Interviewer: What is the target, and where does the binder sit?

Designer: It is a DUF3806 domain-containing protein from Agarivorans, possibly just one domain of it. The binder, a nanobody, covers a mostly helical site where aromatic and aliphatic side chains lie among charged ones.

Interviewer: Here is the target sequence: MDAKEFTELMQNSAKDAVLFAKEEYQIELDFSLNSIADIDKIIAQLSIQALDDKALFTYSFLLGSYLGEVYIQSYNGHWLYEEETEDEPPQTFVVDGDKTFAFPSKIYHSLVGTEEHSINEYFEKIAEQTSVQ

And the starting nanobody: QVQLAESGGGLVQPGGSLRLSCSASGGTLIIYVMGWYRQAPGKQRELVASIFMVVTRKTNYADSVKGRFTISRDNVEKRVYLEMNNLKPEDTAVYYCNAETPLRDYWGQGTQVTVSS

Computed backbone of the complex, before any changes:
């Protein structure tokens, strides 16, 4: 899959996340930084369920693509897909200069309860680190 | 709306082989997983095999079919295949194609597989 095709896939997945949030939770996602707090609400609802590996992958990819599009719209960057190797699974990143973000992985860890901080707190730290004095 | 078109069922002797095919069309949501479920008379529907349709090609199999069945996909056509080898009478069931989106699952009409001893 080339870079253009991957970018379109991630953009379309983020649009699916908007539809998902509206249909399942009556939450209006608008790609703003303020909407990131609503992602935490959705994660809380999903985490009540006993999610199997397919659901964990699906929601991690769905919500992670949304986070990446919010980041790109608010700051800068581009999607990068790293193919599976013998030693590593396939990986999905937003790259912004020398910064690299694995948003689907961040969602996954939040869903399974291994993440200490909320997604909103994570983005607040990004905002602090990205601000130029 | 996603529509699933199935083919390839039939009657086969024990030890025989069949190939099931399923294609997905329509709908605007991304299909994340496709696969096959089966239901024998008097039993609950069970997963046979699934494959991720985006990013990874990771597969999952029911223990009862590992080493005998193989699921594969065609990325361009949103199509999956189930190669069933060394079929046993206990594989007799209606086989259903399944496609998963974030909002809902879609199901085919089912195709009968009968393994007659």
């Amino acid at each position: 899959m080339d870079a253009k095709e991957f970018t379109e896939l991630m953009q379309n997945s983020a649009k699916d996340a908007v539809l998902f949030a509206k249909e399942e939770y009556q939450i209006e996602l608008d790609f703003s930084l303020n909407s990131i707090a609503d992602i935490d609400k959705i994660i809380a609802q999903l985490s009540i369920q006993a999610l199997d590996d397919k659901a964990l992958f699906t929601y991690s990819f769905l919500l992670g693509s949304y986070l990446g599009e919010v980041y790109i719209q608010s700051y800068n960057g581009h999607w990068l897909y790293e193919e599976e190797t013998e030693d590593e699974p396939p990986q999905t990143f937003v790259v912004d200069g020398d910064k690299t973000f694995a948003f689907p992985s961040k969602i996954y860890h939040s869903l399974v309860g291994t993440e200490e901080h909320s997604i909103n707190e994570y983005f607040e730290k990004i905002a602090e680190q990205t601000s130029v004095q | 709306q996603v529509q699933l078109a199935e083919s390839g069922g039939g009657l086969v002797q024990p030890g025989g082989s069949l190939r099931l095919s399923c294609s997905a069309s329509g709908g605007t949501l991304i299909i994340y997983v496709m696969g096959w479920y089966r239901q024998a008379p008097g039993k609950q529907r069970e997963l046979v095999a699934s494959i991720f349709m985006v990013v990874t090609r990771k597969t999952n199999y029911a223990d009862s079919v590992k080493g005998r069945f193989t699921i594969s996909r065609d990325n361009v056509e949103k199509r999956v295949y189930l190669e069933m080898n060394n079929l046993k009478p206990e594989d007799t069931a209606v086989y259903y194609c399944n496609a998963e989106t974030p909002l809902r699952d879609y199901w085919g009409q089912g195709t009968q597989v009968t393994v007659s001893s």

What holds them together?

Designer: Every structure here is computed, and every binding verdict comes from a predicted interface score, not a measurement. Numbering is sequential along each chain, without an antibody scheme. CDR1 meets target Ser13 and Asp16, CDR2 covers target Phe57 and Phe61, and CDR3 stretches from target Lys54 to Leu19 and Phe20.

Interviewer: The first step is Y32F, in CDR1. What happens?

Designer: It is predicted to diminish binding. Phenylalanine still lies against target Thr58 and Phe61 and adds Phe57, but it lacks the hydroxyl that hydrogen-bonds to target Ser13. That loss may explain the result, though binder Tyr37 also loses its bond to target Lys54.

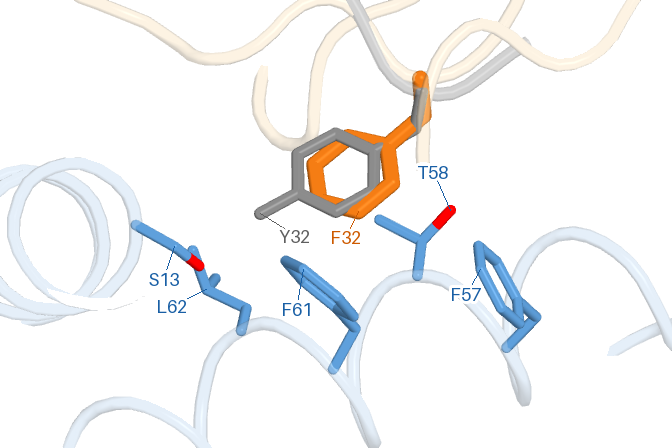
Y32F beside target Ser13, Thr58 and Phe61, with the old side chain gray, the new one orange and target residues blue. Each close-up shows one of several predicted models, with close polar atoms joined by dashes; some don't hold up in repeat predictions, and the text doesn't count them.

Interviewer: What about V33E in CDR1 with V55F in CDR2?

Designer: This variant is expected to be a far weaker binder. The original valines touch target Lys54 and the area around Phe61, respectively. The mutant cannot be placed reliably, so contacts cannot tell us which mutation is responsible.

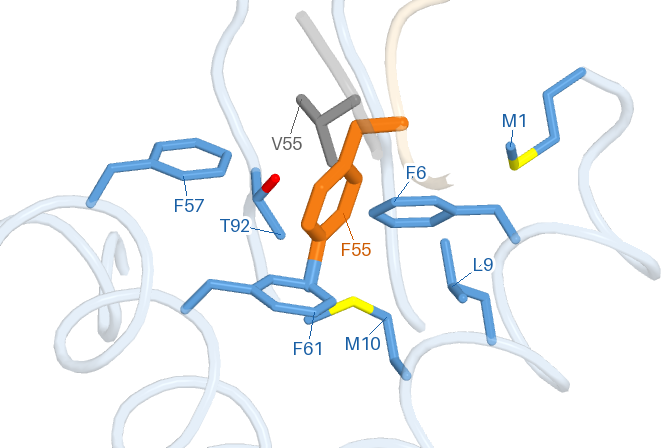
V55F among target Phe6, Leu9, Phe57 and Phe61.

Interviewer: And E100Y with L103I, both in CDR3?

Designer: Together they are expected to enhance affinity, and both enter the working design. Binder Tyr100 gives up a salt bridge to target Lys54 but rests against both Lys54 and Thr58. Binder Ile103 keeps target Leu19 and Phe20 while leaving the acidic Glu23 and Glu24. This step alone cannot divide the credit.

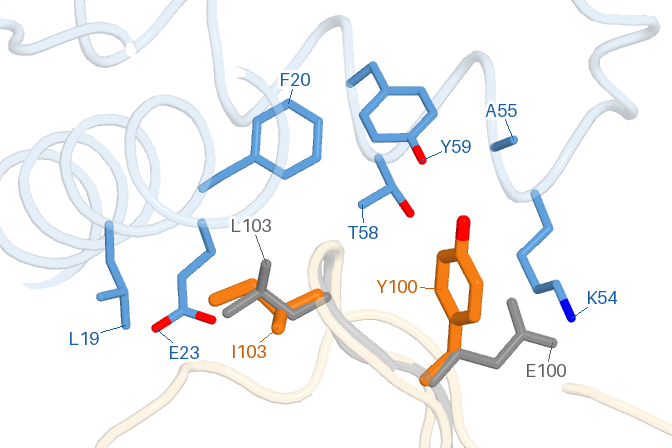
L103I and E100Y with target Leu19, Phe20, Lys54 and Thr58.

Interviewer: How does F52M, in CDR2, fare?

Designer: It is about level by the score, so phenylalanine stays. Methionine keeps target Phe57 but lets go of Lys54, which gains a hydrogen bond from binder Asn98. Such exchanges may cancel out.

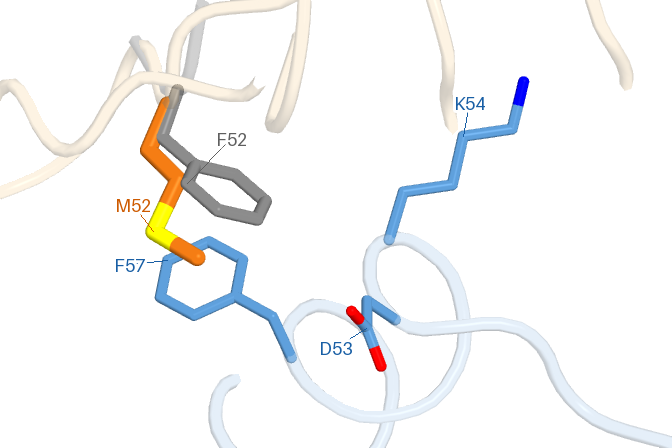
F52M near target Asp53, Lys54 and Phe57.

Interviewer: What does I30P do in CDR1?

Designer: The mutant is predicted to bind much more weakly. Isoleucine touches target Asn12, Ser13 and Asp16, and its backbone hydrogen-bonds to that aspartate. Proline retains only the contact with target Asp16. It has no backbone NH to donate, which plausibly accounts for the missing bond.

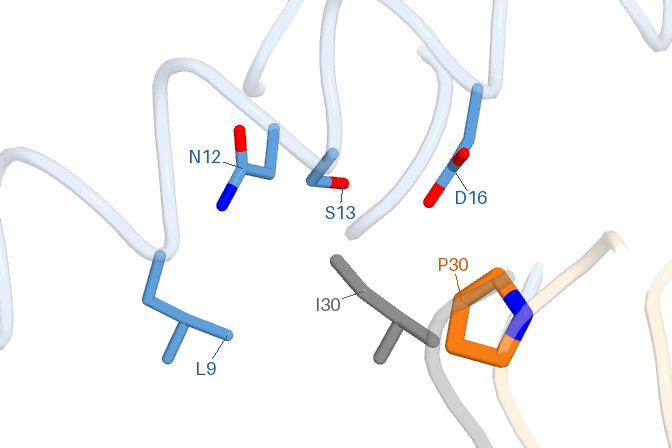
I30P alongside target Asn12, Ser13 and Asp16.

Interviewer: Suppose the mutation is I103F?

Designer: That is inferior by the score. The ring keeps target Leu19 and Phe20 and reaches Glu23, perhaps a poor partner for a nonpolar group. CDR2 loses some packing, but polar contacts appear elsewhere, so the cause is unclear.

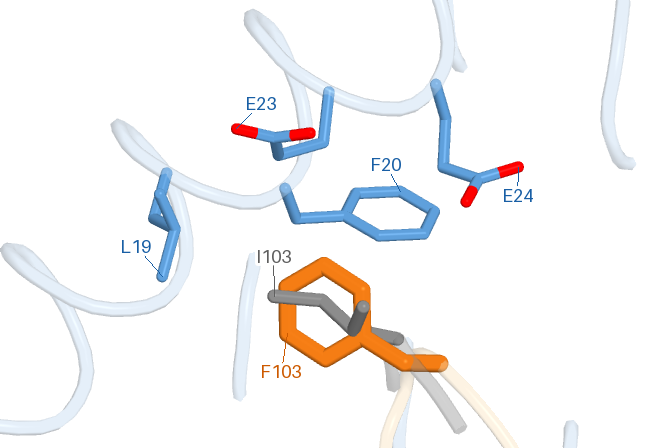
I103F with target Leu19, Phe20, Glu23 and Glu24.

Interviewer: How about V55L together with I103E?

Designer: The pair is expected to reduce affinity sharply. Binder Leu55 makes the same contacts as valine, whereas binder Glu103 abandons target Leu19 and Phe20 and brings a negative charge near Glu23. Repulsion and lost hydrophobic contact are likely causes, although neither mutation is tested alone.

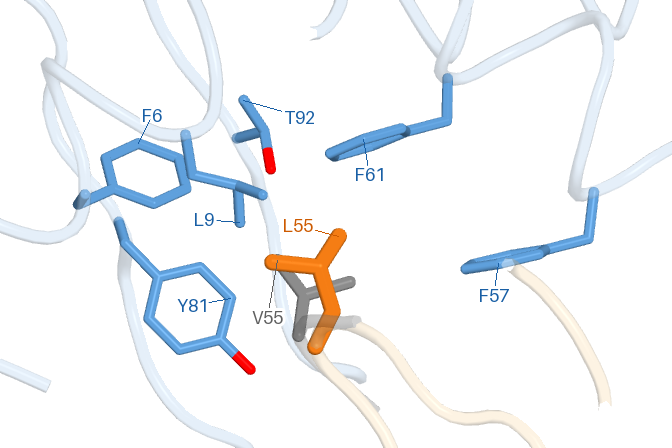
V55L amid target Phe6, Phe57, Phe61 and Tyr81.

Interviewer: And I103W?

Designer: Predicted binding is essentially unchanged, and isoleucine stays. Tryptophan keeps target Leu19 and Phe20, adds Asp16 and Glu24, and hydrogen-bonds to Glu23, which a phenylalanine ring cannot do. However, binder Ile30 loses its backbone bond to target Asp16, possibly offsetting those gains.

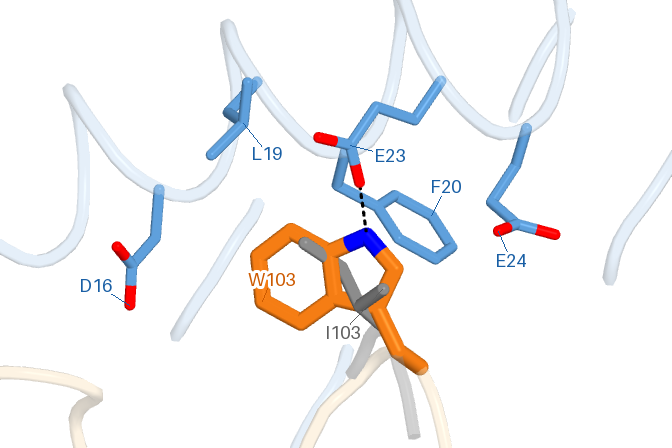
I103W beside target Asp16, Leu19, Phe20 and Glu23.

Interviewer: What comes of F52Y?

Designer: It is predicted to boost binding, and it joins the working design. Tyrosine keeps target Phe57 and releases Lys54. Elsewhere, binder Tyr32 reaches target Phe57, and the backbone of binder Pro102 bonds to target Tyr59. The added hydroxyl has no evident partner, so local contacts do not explain the gain.

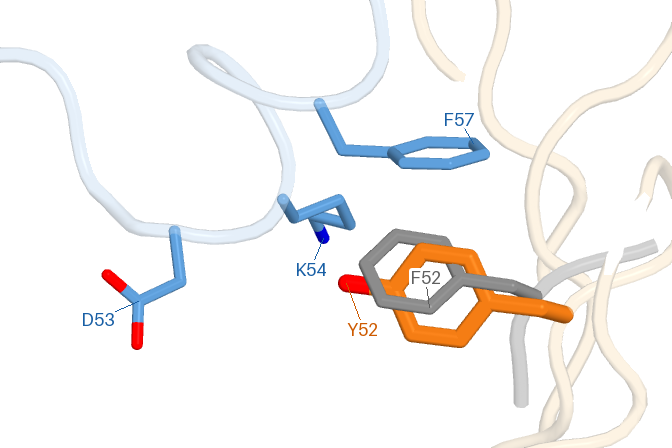
F52Y next to target Asp53, Lys54 and Phe57.

Interviewer: What about V55Y?

Designer: This one is expected to be a stronger binder and becomes the working design. Valine touches target Phe61 and Tyr81. Tyrosine preserves the backbone hydrogen bond to target Tyr81 while spreading across Phe6, Leu9, Met10, Phe57 and Phe61. Its large ring probably fills a hydrophobic patch that valine only partly covers.

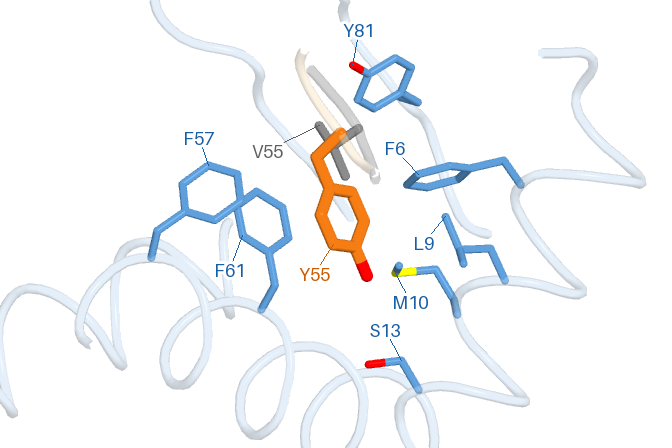
V55Y among target Phe6, Leu9, Met10, Phe57 and Phe61.

Interviewer: Where does Y52L lead?

Designer: To a design that is far inferior by the score. Leucine still touches target Phe57, but binder Tyr32 loses that residue, binder Tyr55 loses target Phe6, and binder Ile30 loses target Leu9. Despite some new CDR1 contacts, this suggests that tyrosine helps seat the surrounding loops.

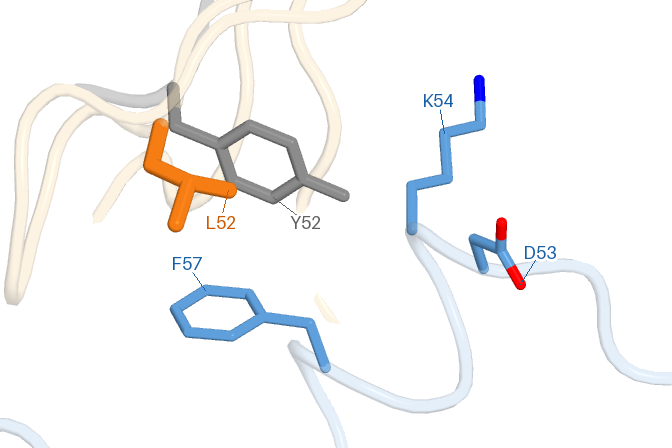
Y52L with target Asp53, Lys54 and Phe57.

Interviewer: And Y55T?

Designer: It is expected to reduce affinity. Threonine touches only target Phe61 and Tyr81, and the backbone bond is gone. A short, polar side chain seems unable to span the patch toward target Phe6, Leu9 and Met10.

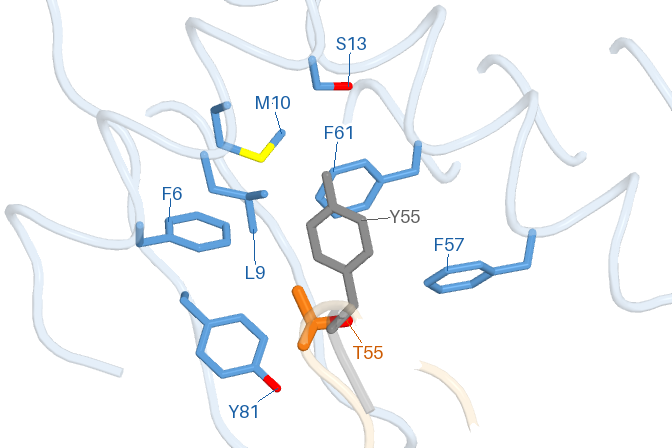
Y55T near target Phe6, Met10, Phe61 and Tyr81.

Interviewer: What happens with Y52F?

Designer: This reversal is predicted to diminish binding greatly. Phenylalanine keeps target Phe57 and regains Lys54, while binder Tyr32 slips off target Phe57. Only a hydroxyl is removed, so it appears to matter, though the contacts do not explain so large an effect.

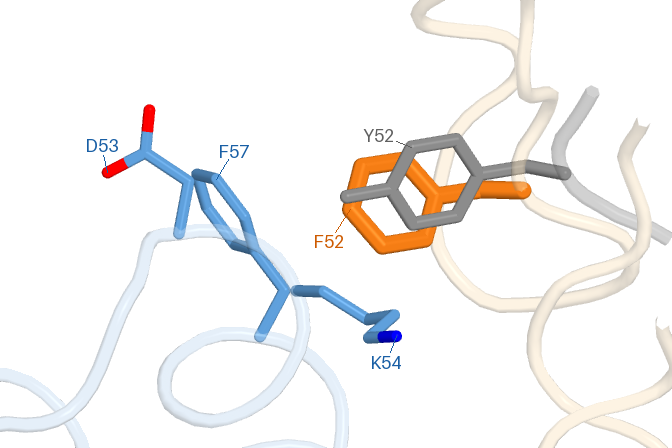
Y52F alongside target Asp53, Lys54 and Phe57.

Interviewer: How do L29N, in CDR1, and Y55E fare together?

Designer: That design is predicted to bind more weakly. Binder Leu29 rests on target Asp16, which asparagine only grazes. Binder Glu55 keeps the backbone bond and adds a hydrogen bond to target Thr92, but loses Phe6, Leu9 and Met10. A charge probably suits that oily patch poorly, although either mutation could contribute.

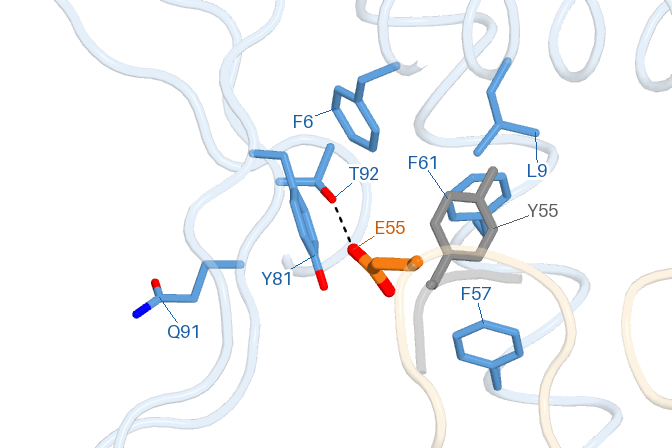
Y55E with target Phe57, Phe61, Tyr81 and Thr92.

Interviewer: What does P102Y do in CDR3?

Designer: It is expected to make a much weaker binder. Proline sits against target Thr58 and Leu62; tyrosine keeps the leucine but trades the threonine for target Asp16 and Phe20. CDR1 loses contacts, including the bond from binder Tyr32 to target Ser13. The bulky ring may crowd CDR1, or CDR3 may need proline's rigidity.

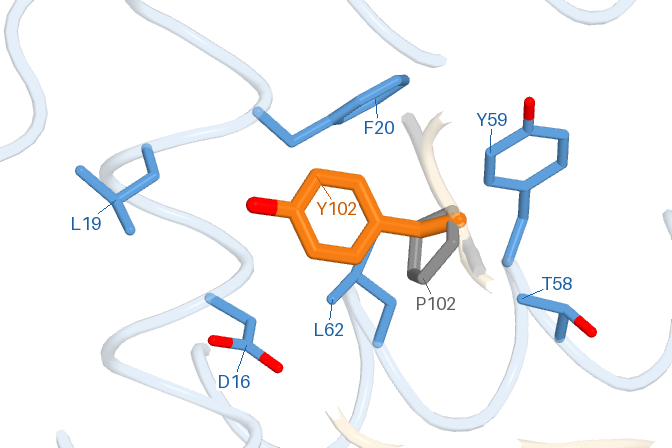
P102Y beside target Asp16, Phe20, Thr58 and Leu62.

Interviewer: And Y100E?

Designer: By the score, it is inferior. Glutamate restores the salt bridge to target Lys54 but loses Thr58. This step isolates binder position 100 and suggests that the ring's broader packing is worth more here than the charge pair.

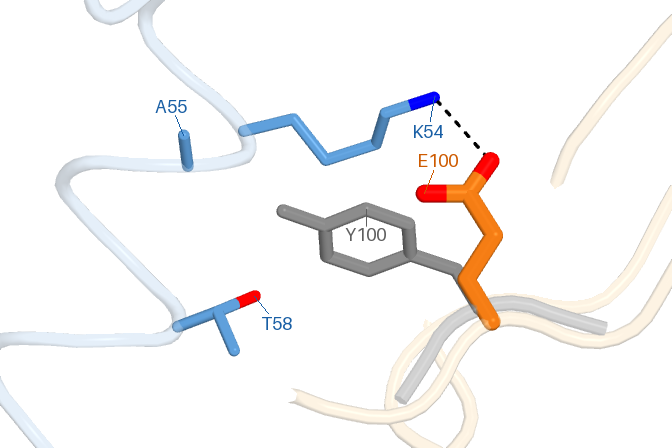
Y100E near target Lys54, Ala55 and Thr58.

Interviewer: Which design comes out best overall?

Designer: The working design carrying F52Y, V55Y, E100Y and L103I. It is predicted to bind far more tightly than the starting nanobody, with a confidently modelled interface.

Its sequence is: QVQLAESGGGLVQPGGSLRLSCSASGGTLIIYVMGWYRQAPGKQRELVASIYMVYTRKTNYADSVKGRFTISRDNVEKRVYLEMNNLKPEDTAVYYCNAYTPIRDYWGQGTQVTVSS

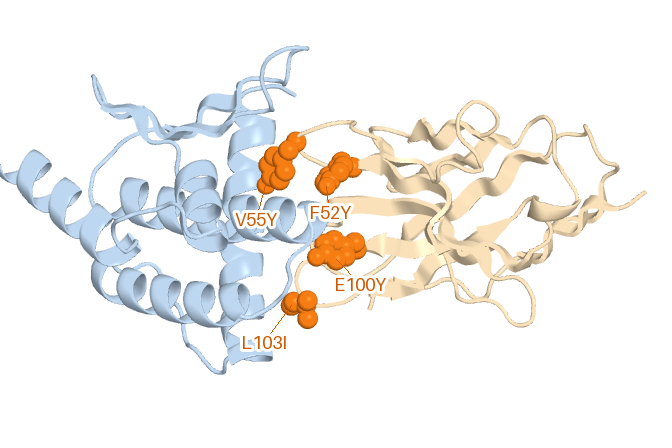
The whole final complex, with the target pale blue, the binder pale orange and side chains that differ from the start as orange spheres.

Interviewer: So what does this target want from a binder?

Designer: The predictions favor tyrosine at binder position 55, covering the hydrophobic patch around target Phe6 and Phe61; at 52, against target Phe57; and at 100, across target Lys54 and Thr58. In CDR1, they favor keeping Tyr32 with its hydroxyl bonded to target Ser13, and Ile30 with its backbone bonded to target Asp16. In CDR3, they favor compact Pro102, plus isoleucine at 103 against target Leu19 and Phe20, where tryptophan does about as well.

On the binder, they disfavor proline at 30, phenylalanine at 32 or 103, phenylalanine or leucine at 52, threonine at 55, glutamate at 100 and tyrosine at 102. Glutamate at 33, 55 or 103 also looks unwelcome, though that evidence comes only from paired mutations.